Minibinder variants against a Cetobacterium DUF3102 protein

A binder at this site has to cover exposed hydrocarbon side chains while also suiting the acidic, basic and amide groups around them. The target is a DUF3102 domain-containing protein from Cetobacterium, possibly a single domain of it, and the binder is a 67-residue minibinder. All structures here are computed, and every verdict on binding rests on prediction, not measurement.

Target sequence: MGAIDRLRRATEGASKEVIEKEKKSEALEIIKNVAKIEFCETKEENEFLEVKTKEILNLQANASIQLGKIFKEVSEKIQEDMTYCQWLELVGFNRMTALRHRRRFELFENTSTDTAKEIVGSLTFREIEKIYKNLEENLTYLNTSNSVIEFKMFLKAENPIRSEEIRKEIGVNINFEIFNNIKEKIQYVDDKRKEEIEKLLLKIEKLLKD

Starting design: NNFTPEQQPQFLIAANQYMILSDLIDQLEKLDKGSPRFIQIAASAYNLYDVLAARIEKYGFEKYFNL

Predicted structure:
């Protein structure tokens, strides 16, 4: 049974109209996925906080991108650095903070998928700085990643100094944590899925032999 | 090597996406079909399937994945 047949079976009896509306709503929001909250006494309270977290994160992401657009426009028009910094102080920002907002906006301009847009909206300033240390490669991975978690795990695995050798040797954007978790997860997988996973792992092993 | 240097990273990405999709489907099988969490995960799974299928088609990986 293929993945689409499994998915259709798992969603059988659910409202297709509601799911399709949610798919389109995800495309309109910058940040769609927030951390699960379990520290409240009731499921209702946990879900309420998840909604409010999403609202705050989207507010912050949109504000950062809008500020970045403004700072980029001003920095292109006002080329004298001292004048630009004087203006930044007037409006309550320093040069480094303004640069980080500009970079988020620049990354956002260069996204080609809704997932990449969500990733950019979810980045911390430290993560943005790390992307810019190897911009061309990291921008490519940004636009091919399927989730915020996938991209952030990739970015976390790279030490800007010590990870450079691993990146040169591998040359790929791989979520290595899923391979590390196979031992734990394989015991909970039915025989059909174990067989499919084994086939994928064997193909990967064959690719690695040379 | 069976894959070009361009294809190699794409195959590994596709394999990772396939595993993520399988995990989302596993979650859907356990969740209440009326819950907001079920609807959110279902929407994500269908969007991921579309992205994965497009990647598989673009790079010619059809025979390596059971979509």
């Amino acid at each position: 049974m293929g993945a689409i047949d499994r998915l259709r079976r798992a969603t059988e009896g659910a409202s297709k109209e509601v799911i399709e509306k949610e798919k389109k709503s995800e495309a309109l929001e910058i940040i769609k996925n927030v951390a699960k909250i379990e520290f409240c006494e009731t499921k209702e309270e946990n879900e309420f906080l998840e909604v409010k977290t999403k609202e705050i994160l989207n507010l912050q992401a949109n504000a950062s991108i809008q500020l970045g657009k403004i700072f980029k426009e001003v920095s292109e028009k006002i080329q004298e650095d001292m004048t630009y910094c004087q203006w930044l102080e007037l409006v309550g920002f320093n040069r480094m903070t303004a640069l980080r907002h500009r970079r988020r906006f620049e990354l956002f301009e260069n996204t080609s998928t809704d997932t990449a847009k969500e990733i950019v909206g979810s980045l911390t300033f430290r993560e943005i700085e790390k992307i810019y240390k190897n911009l061309e490669e990291n921008l490519t991975y940004l636009n091919t990643s399927n989730s915020v978690i996938e991209f952030k795990m990739f970015l976390k695995a790279e030490n800007p100094i010590r990870s450079e050798e691993i990146r040169k040797e591998i040359g790929v954007n791989i979520n290595f944590e899923i391979f590390n978790n196979i031992k734990e997860k394989i015991q909970y997988v039915d025989d059909k899925r174990k067989e499919e996973i084994e086939k994928l792992l064997l193909k990967i092993e064959k690719l690695l032999k040379d | 090597n069976n894959f070009t240097p361009e294809q190699q990273p794409q195959f590994l990405i596709a394999a990772n996406q396939y595993m993520i999709l399988s995990d989302l489907i596993d979650q859907l099988e356990k969740l209440d079909k009326g819950s907001p969490r079920f609807i959110q995960i279902a929407a994500s799974a269908y969007n991921l399937y579309d992205v994965l299928a497009a990647r598989i088609e673009k790079y010619g990986f059809e025979k390596y994945f059971n979509l």

In the starting model, binder helix 1 lies against target A3, R6 and L7, while helix 2 reaches target residues from I4 to E26. Every mutation is in the binder, and each variant is made from the best design so far.

1. The P9R/S44D variant's affinity is estimated to be close to that of the starting design. In helix 1, R9 rests against target Y132, where proline had no steady partner. In helix 2, D44 gives up serine's hydrogen bond to target E26 and only grazes target K117. The effects may cancel or both be small, and neither mutation is kept.

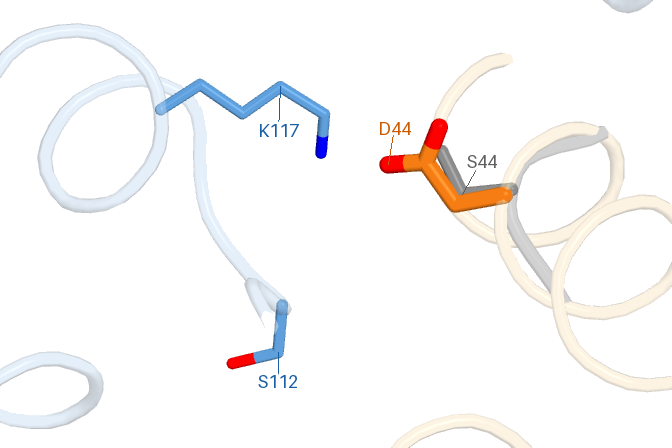
S44D near target S112 and K117, with the old side chain gray, the new one orange and target residues blue. The close-ups each come from a single predicted structure, whose polar contacts are dashed; only those that persist from model to model count as bonds in the text.

2. Benchmarked against the starting design, N47D/Y49V ranks about equally for predicted binding. In helix 2, D47 trades a hydrogen bond to target E26 for a salt bridge to target K23, and V49 covers target I4 as tyrosine did. Each replacement plausibly preserves the kind of interaction its position needs. The starting design stays.

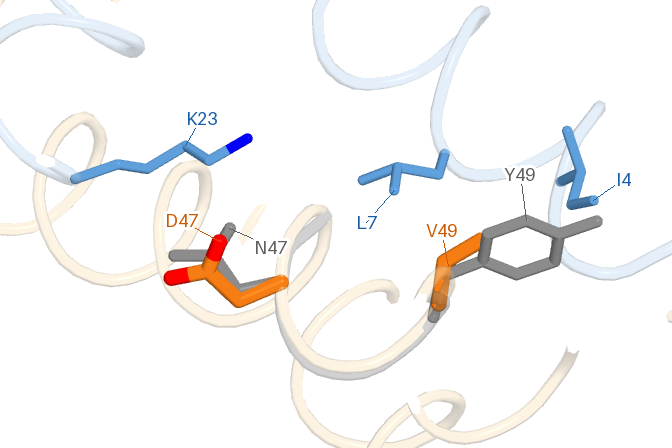
N47D/Y49V with target I4, L7 and K23.

3. In the prediction, K33T/Q40R looks like a better binder than the starting design. Loop residue 33 loses its hydrogen bond to the backbone of target E12. In helix 2, R40 forms a salt bridge with target D114, whereas glutamine only skimmed target E22 and E26. That charge pair may help, but binder I13, N47 and R55 also gain contacts. Both mutations are carried forward.

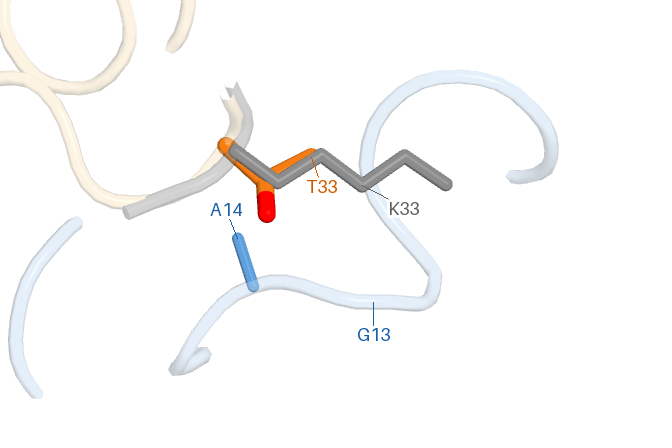
K33T beside target G13 and A14.

4. For L12M/N16A, predicted affinity improves over the best design so far. In helix 1, residue 12 moves from target E136 to target F176, an aromatic partner suited to methionine, while residue 16 lets go of target L139. The binder shifts, with its Q10 hydrogen bonding to target N110 and its Q17 to the backbone of target T111. Both mutations are kept, though their contributions cannot be separated.

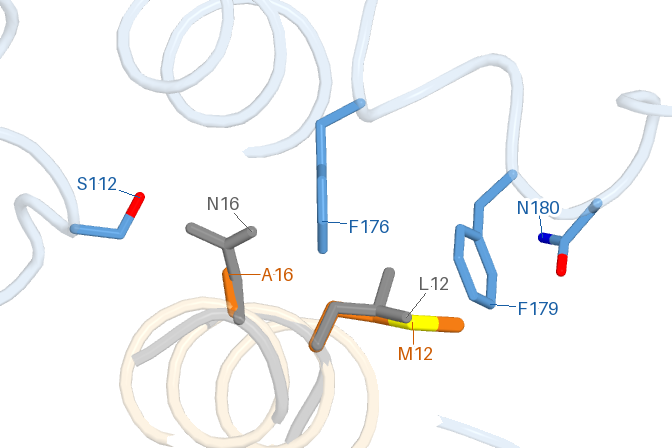
L12M/N16A with target S112, F176, F179 and N180.

5. If M12K/F38A is introduced, binding is expected to weaken. K12 exchanges contact with target F176 for a salt bridge to target E136. In helix 2, A38 cannot reach target T11 and A14, which the phenyl ring covered. The new charge pair apparently fails to repay the lost nonpolar contact, although either mutation could be responsible. Neither is kept.

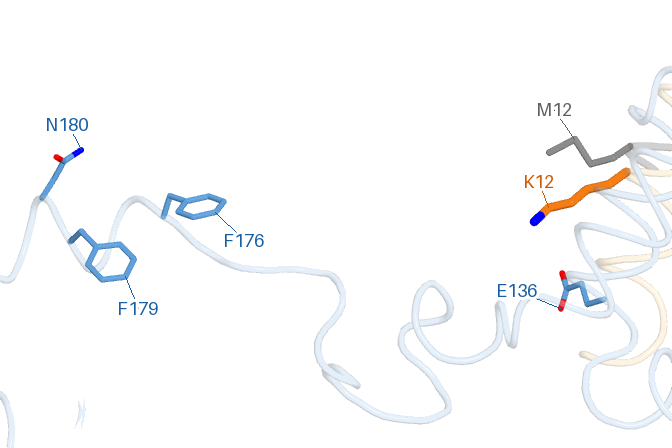
M12K with target E136, F176, F179 and N180.

6. The predicted consequence of M12E/R40E is weakened binding. E12 finds no steady partner in place of target F176, and residue 40, by now only brushing target E22 and E26, does the same as glutamate. The binder moves, and its Q10 and I13 leave target N110. Added negative charge near acidic residues may contribute to the decline. The variant is dropped.

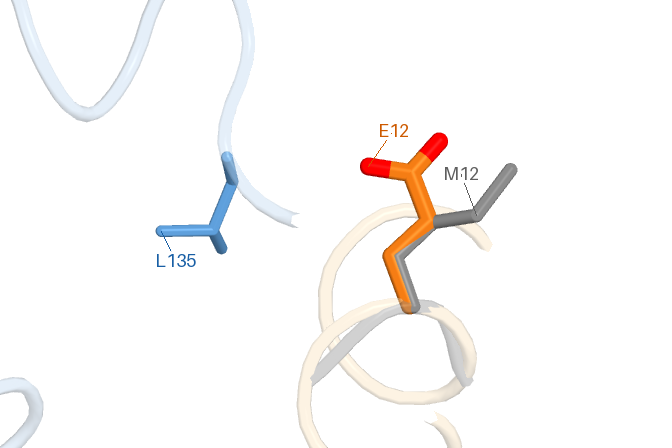
M12E with target L135.

7. The M12K/S44Q variant's affinity is estimated to be lower than that of the best design so far. K12 loses target F176 and this time gains no steady contact, while residue 44 switches its hydrogen bond from target E26 to target D114. Losing methionine is a plausible cost, but it is not isolated here. Neither mutation is retained.

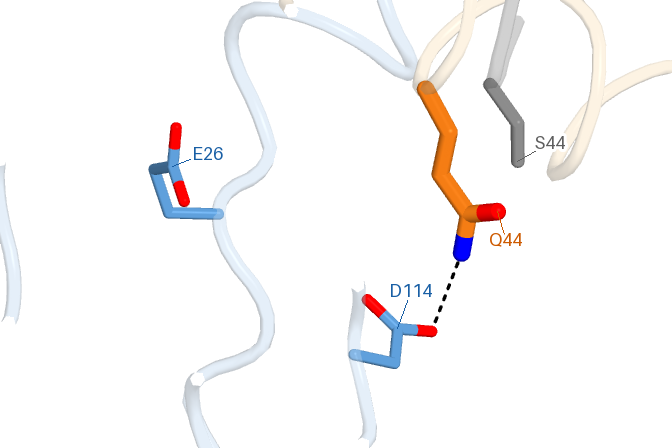
S44Q with target E26 and D114.

8. Benchmarked against the best design so far, Q8E/S44Q ranks lower for predicted binding. Residue 8 in helix 1, previously without a steady partner, now puts a negative charge near target E136. Q44 leans on target E26 without serine's hydrogen bond, and binder N47 loses its own bond to that glutamate as the pose changes. Repulsion and lost bonds could both matter, and the pair is discarded.

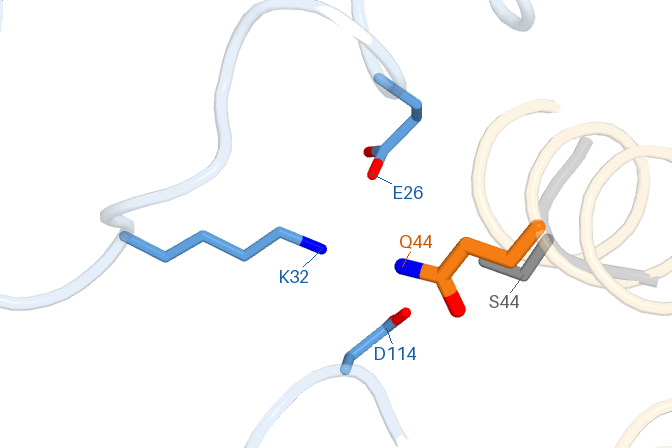
S44Q with target E26, K32 and D114.

9. As modelled, Q10H/M12K looks like a worse binder than the best design so far. H10 loses glutamine's hydrogen bond to target N110, and K12 leaves target F176 for a marginal contact with target E136. Binder I13 and Q17 also lose contacts with the target loop from N110 to S112, suggesting that helix 1 is less well seated. The variant is set aside.

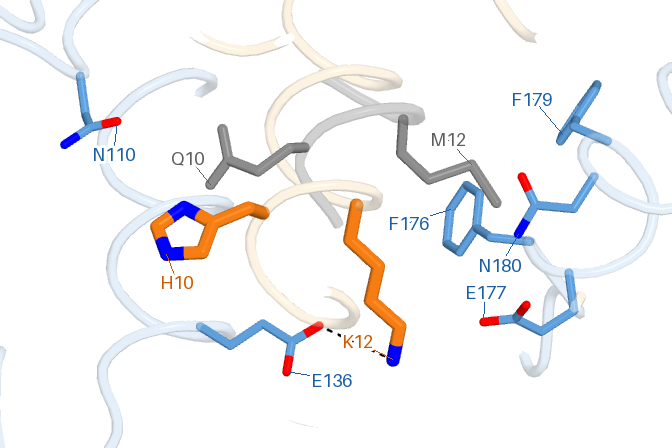
Q10H/M12K with target residues including N110, E136 and F176.

10. For L24K, predicted affinity improves greatly over the best design so far. Leucine at this helix 1 position had no steady target contact, and lysine only just reaches target D114. Binder I20 gains contact with target T113, and binder S44 settles against target E26. A positive charge near an acidic patch may be favorable, but these modest contacts do not explain the size of the gain. L24K is carried forward.

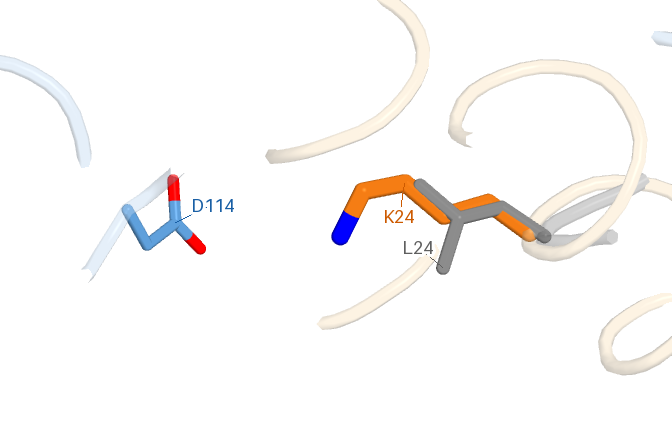
L24K near target D114.

11. If Y49D is introduced, binding is expected to weaken sharply. Tyrosine lay against target I4, whereas the variant cannot be placed reliably on the target, so its contacts are unknown. Since valine was tolerated in variant 2, the likely need is for a nonpolar surface against isoleucine, which a carboxylate cannot offer. Binder Y49 stays.

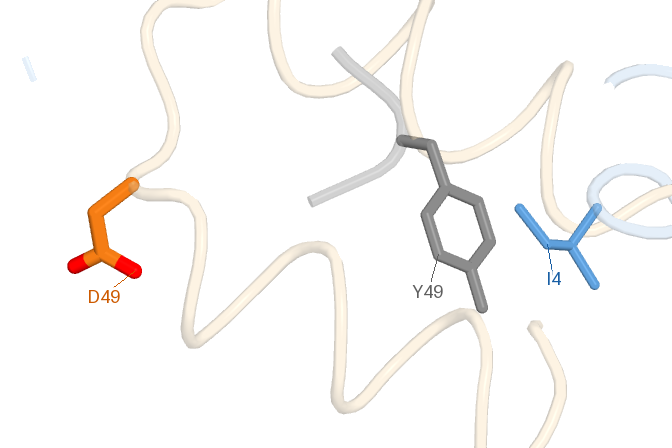
Y49D laid onto the earlier design's pose, beside target I4.

12. The predicted consequence of I39R/A45L is greatly weakened binding. In helix 2, R39 keeps isoleucine's contact with target V18 but loses target E22, and L45 meets target L7 as alanine did. Binder Q10 and I13 lose target N110, while new contacts appear with target I178, L200 and L207. Extra bulk at either position may disturb the fit. Both mutations are dropped.

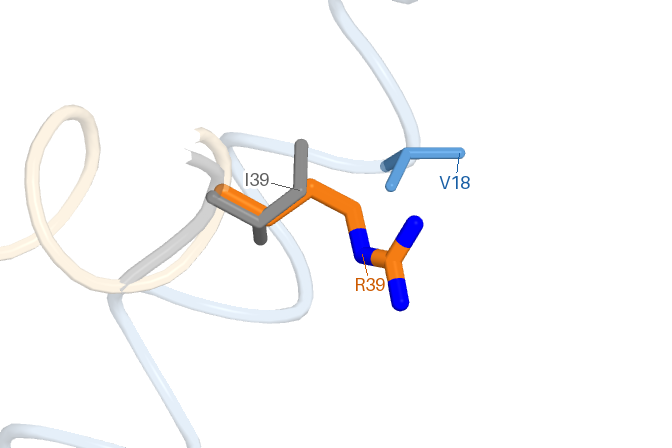
I39R beside target V18.

13. The T33K/R40Q variant's affinity is estimated to be close to that of the best design so far. This reversal of variant 3 restores the hydrogen bond from K33 to the backbone of target E12. Residue 40 only grazes target E22 in either form. With its earlier salt bridge already gone, arginine may have little left to contribute. Binder T33 and R40 remain.

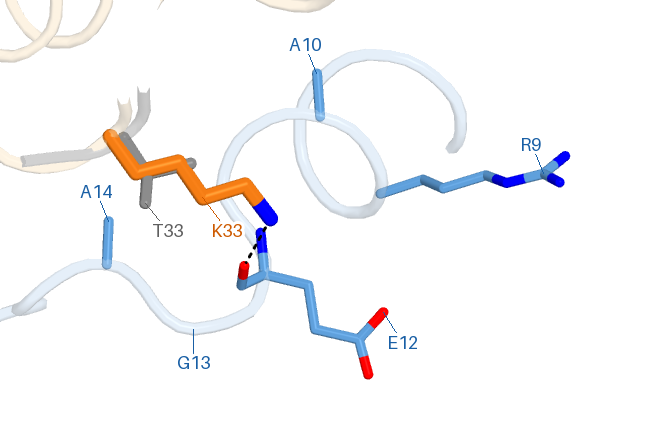
T33K with target R9, A10, E12, G13 and A14.

14. Benchmarked against the best design so far, I13T/N47Q ranks far lower for predicted binding. In helix 1, the smaller T13 scarcely reaches target N110 and S112, where isoleucine rested. Q47 still lies along target K23 but loses the hydrogen bonds to that residue's backbone and to target E26. Both helices give up contacts, so either change could account for the fall. Neither is kept.

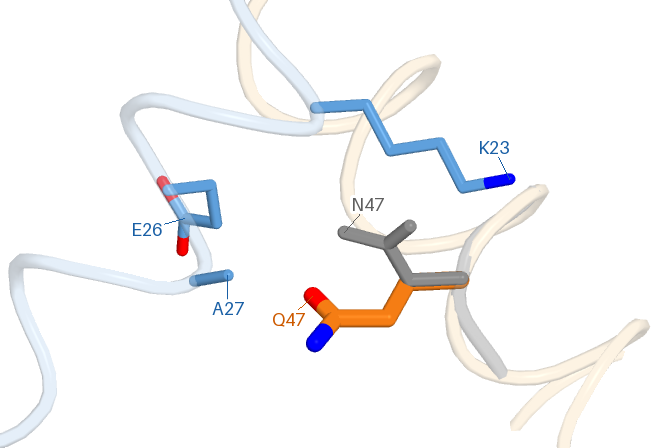
N47Q with target K23, E26 and A27.

15. In the prediction, N47S looks like a much worse binder than the best design so far. Serine makes neither of asparagine's hydrogen bonds and hardly meets target K23. The binder shifts, and its Q10 and I13 lose target N110. This single mutation isolates the importance of position 47, where serine is probably too short to reach its partners. Asparagine stays.

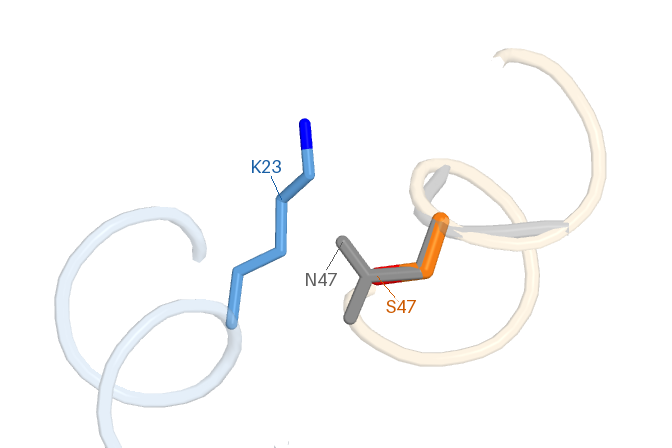
N47S beside target K23.

16. For N47Y/N66Y, predicted affinity declines steeply from the best design so far. Y47 rests on target K23 and A27 without asparagine's hydrogen bonds. In the binder's tail, Y66 keeps the backbone pairing with target A3 but loses the bond to the backbone of target M1. Aromatic bulk seems a poor substitute for these polar links, and the variant is discarded.

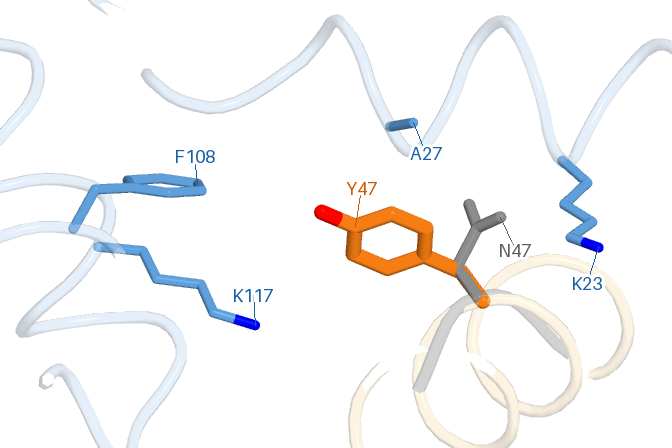
N47Y with target K23, A27, F108 and K117.

17. If S44E/N47L is introduced, binding is expected to weaken greatly. E44 stays against target E26 but brings negative charge close to it and to target D114. L47 touches target K23, E26 and A27, yet its side chain cannot hydrogen bond. Repulsion may add to that loss, although the shorter aspartate was tolerated at position 44 in variant 1. Neither mutation is retained.

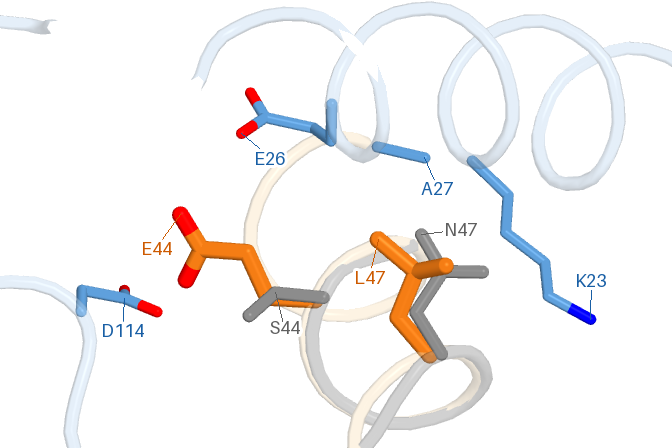
S44E/N47L with target K23, E26, A27 and D114.

18. The predicted consequence of D26T/A45L is much weaker binding. In helix 1, T26 reduces a salt bridge with target R6 to a hydrogen bond, while residue 45 remains against target L7. Both variants containing A45L fare very poorly, which suggests crowding, but each has a second mutation that could be the cause. The pair is dropped.

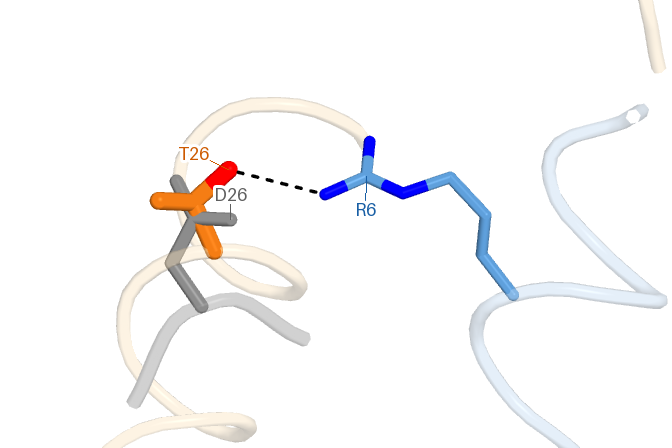
D26T beside target R6.

The best design overall is variant 10, which carries L12M/N16A/L24K/K33T/Q40R relative to the start. It is predicted to bind far better than the starting design, and its interface is modelled with confidence.

Final design: NNFTPEQQPQFMIAAAQYMILSDKIDQLEKLDTGSPRFIRIAASAYNLYDVLAARIEKYGFEKYFNL

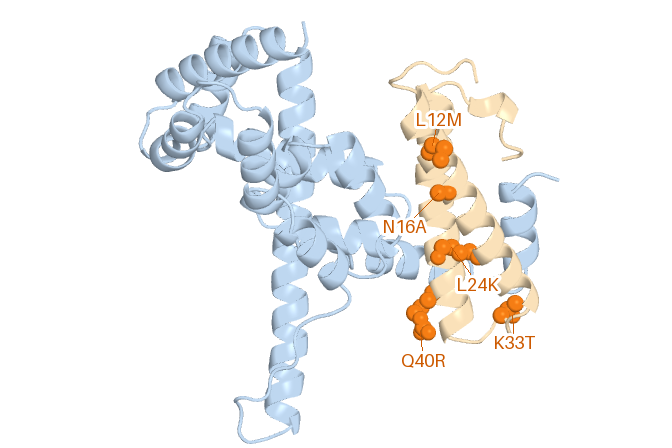
The final complex, with the target pale blue, the binder pale orange and side chains that differ from the start as orange spheres.

The predictions favor a binder that covers the target's nonpolar patch with I25, F38, I39, A42, A45, Y46 and Y49. Together these meet target residues including I4, L7, T11, V18 and I19. Binder position 49 appears to need a hydrophobic side chain, and position 45 is probably best kept small. Binder I25, A42 and Y46 are never varied, so their roles rest on modelled contacts alone.

Around that patch, the predictions favor polar side chains of matching length and charge. The clearest is binder N47, which hydrogen bonds to target E26 and the backbone of target K23. Only aspartate is tolerated in its place, in a double mutant of the starting design. Binder D26 and E29 pair with target R6, binder D50 pairs with target K23, and binder N66 and L67 hold the target's N-terminal backbone. Binder Q10, I13, Q17 and I20 alternate amide and hydrophobic contacts along the target loop from N110 to T113.

Lysine at binder position 24 gives the one predicted gain traceable to a single mutation. Binder M12 and A16 are favored as a pair, though neither is a main contact in the final model, while binder T33 and R40 can be reverted together with little effect. The predictions argue against aspartate at binder position 49 and serine at 47. Less directly, through paired mutations, they also disfavor larger residues at 45 or 47, charge at 12, and glutamates facing target E26, D114 or E136.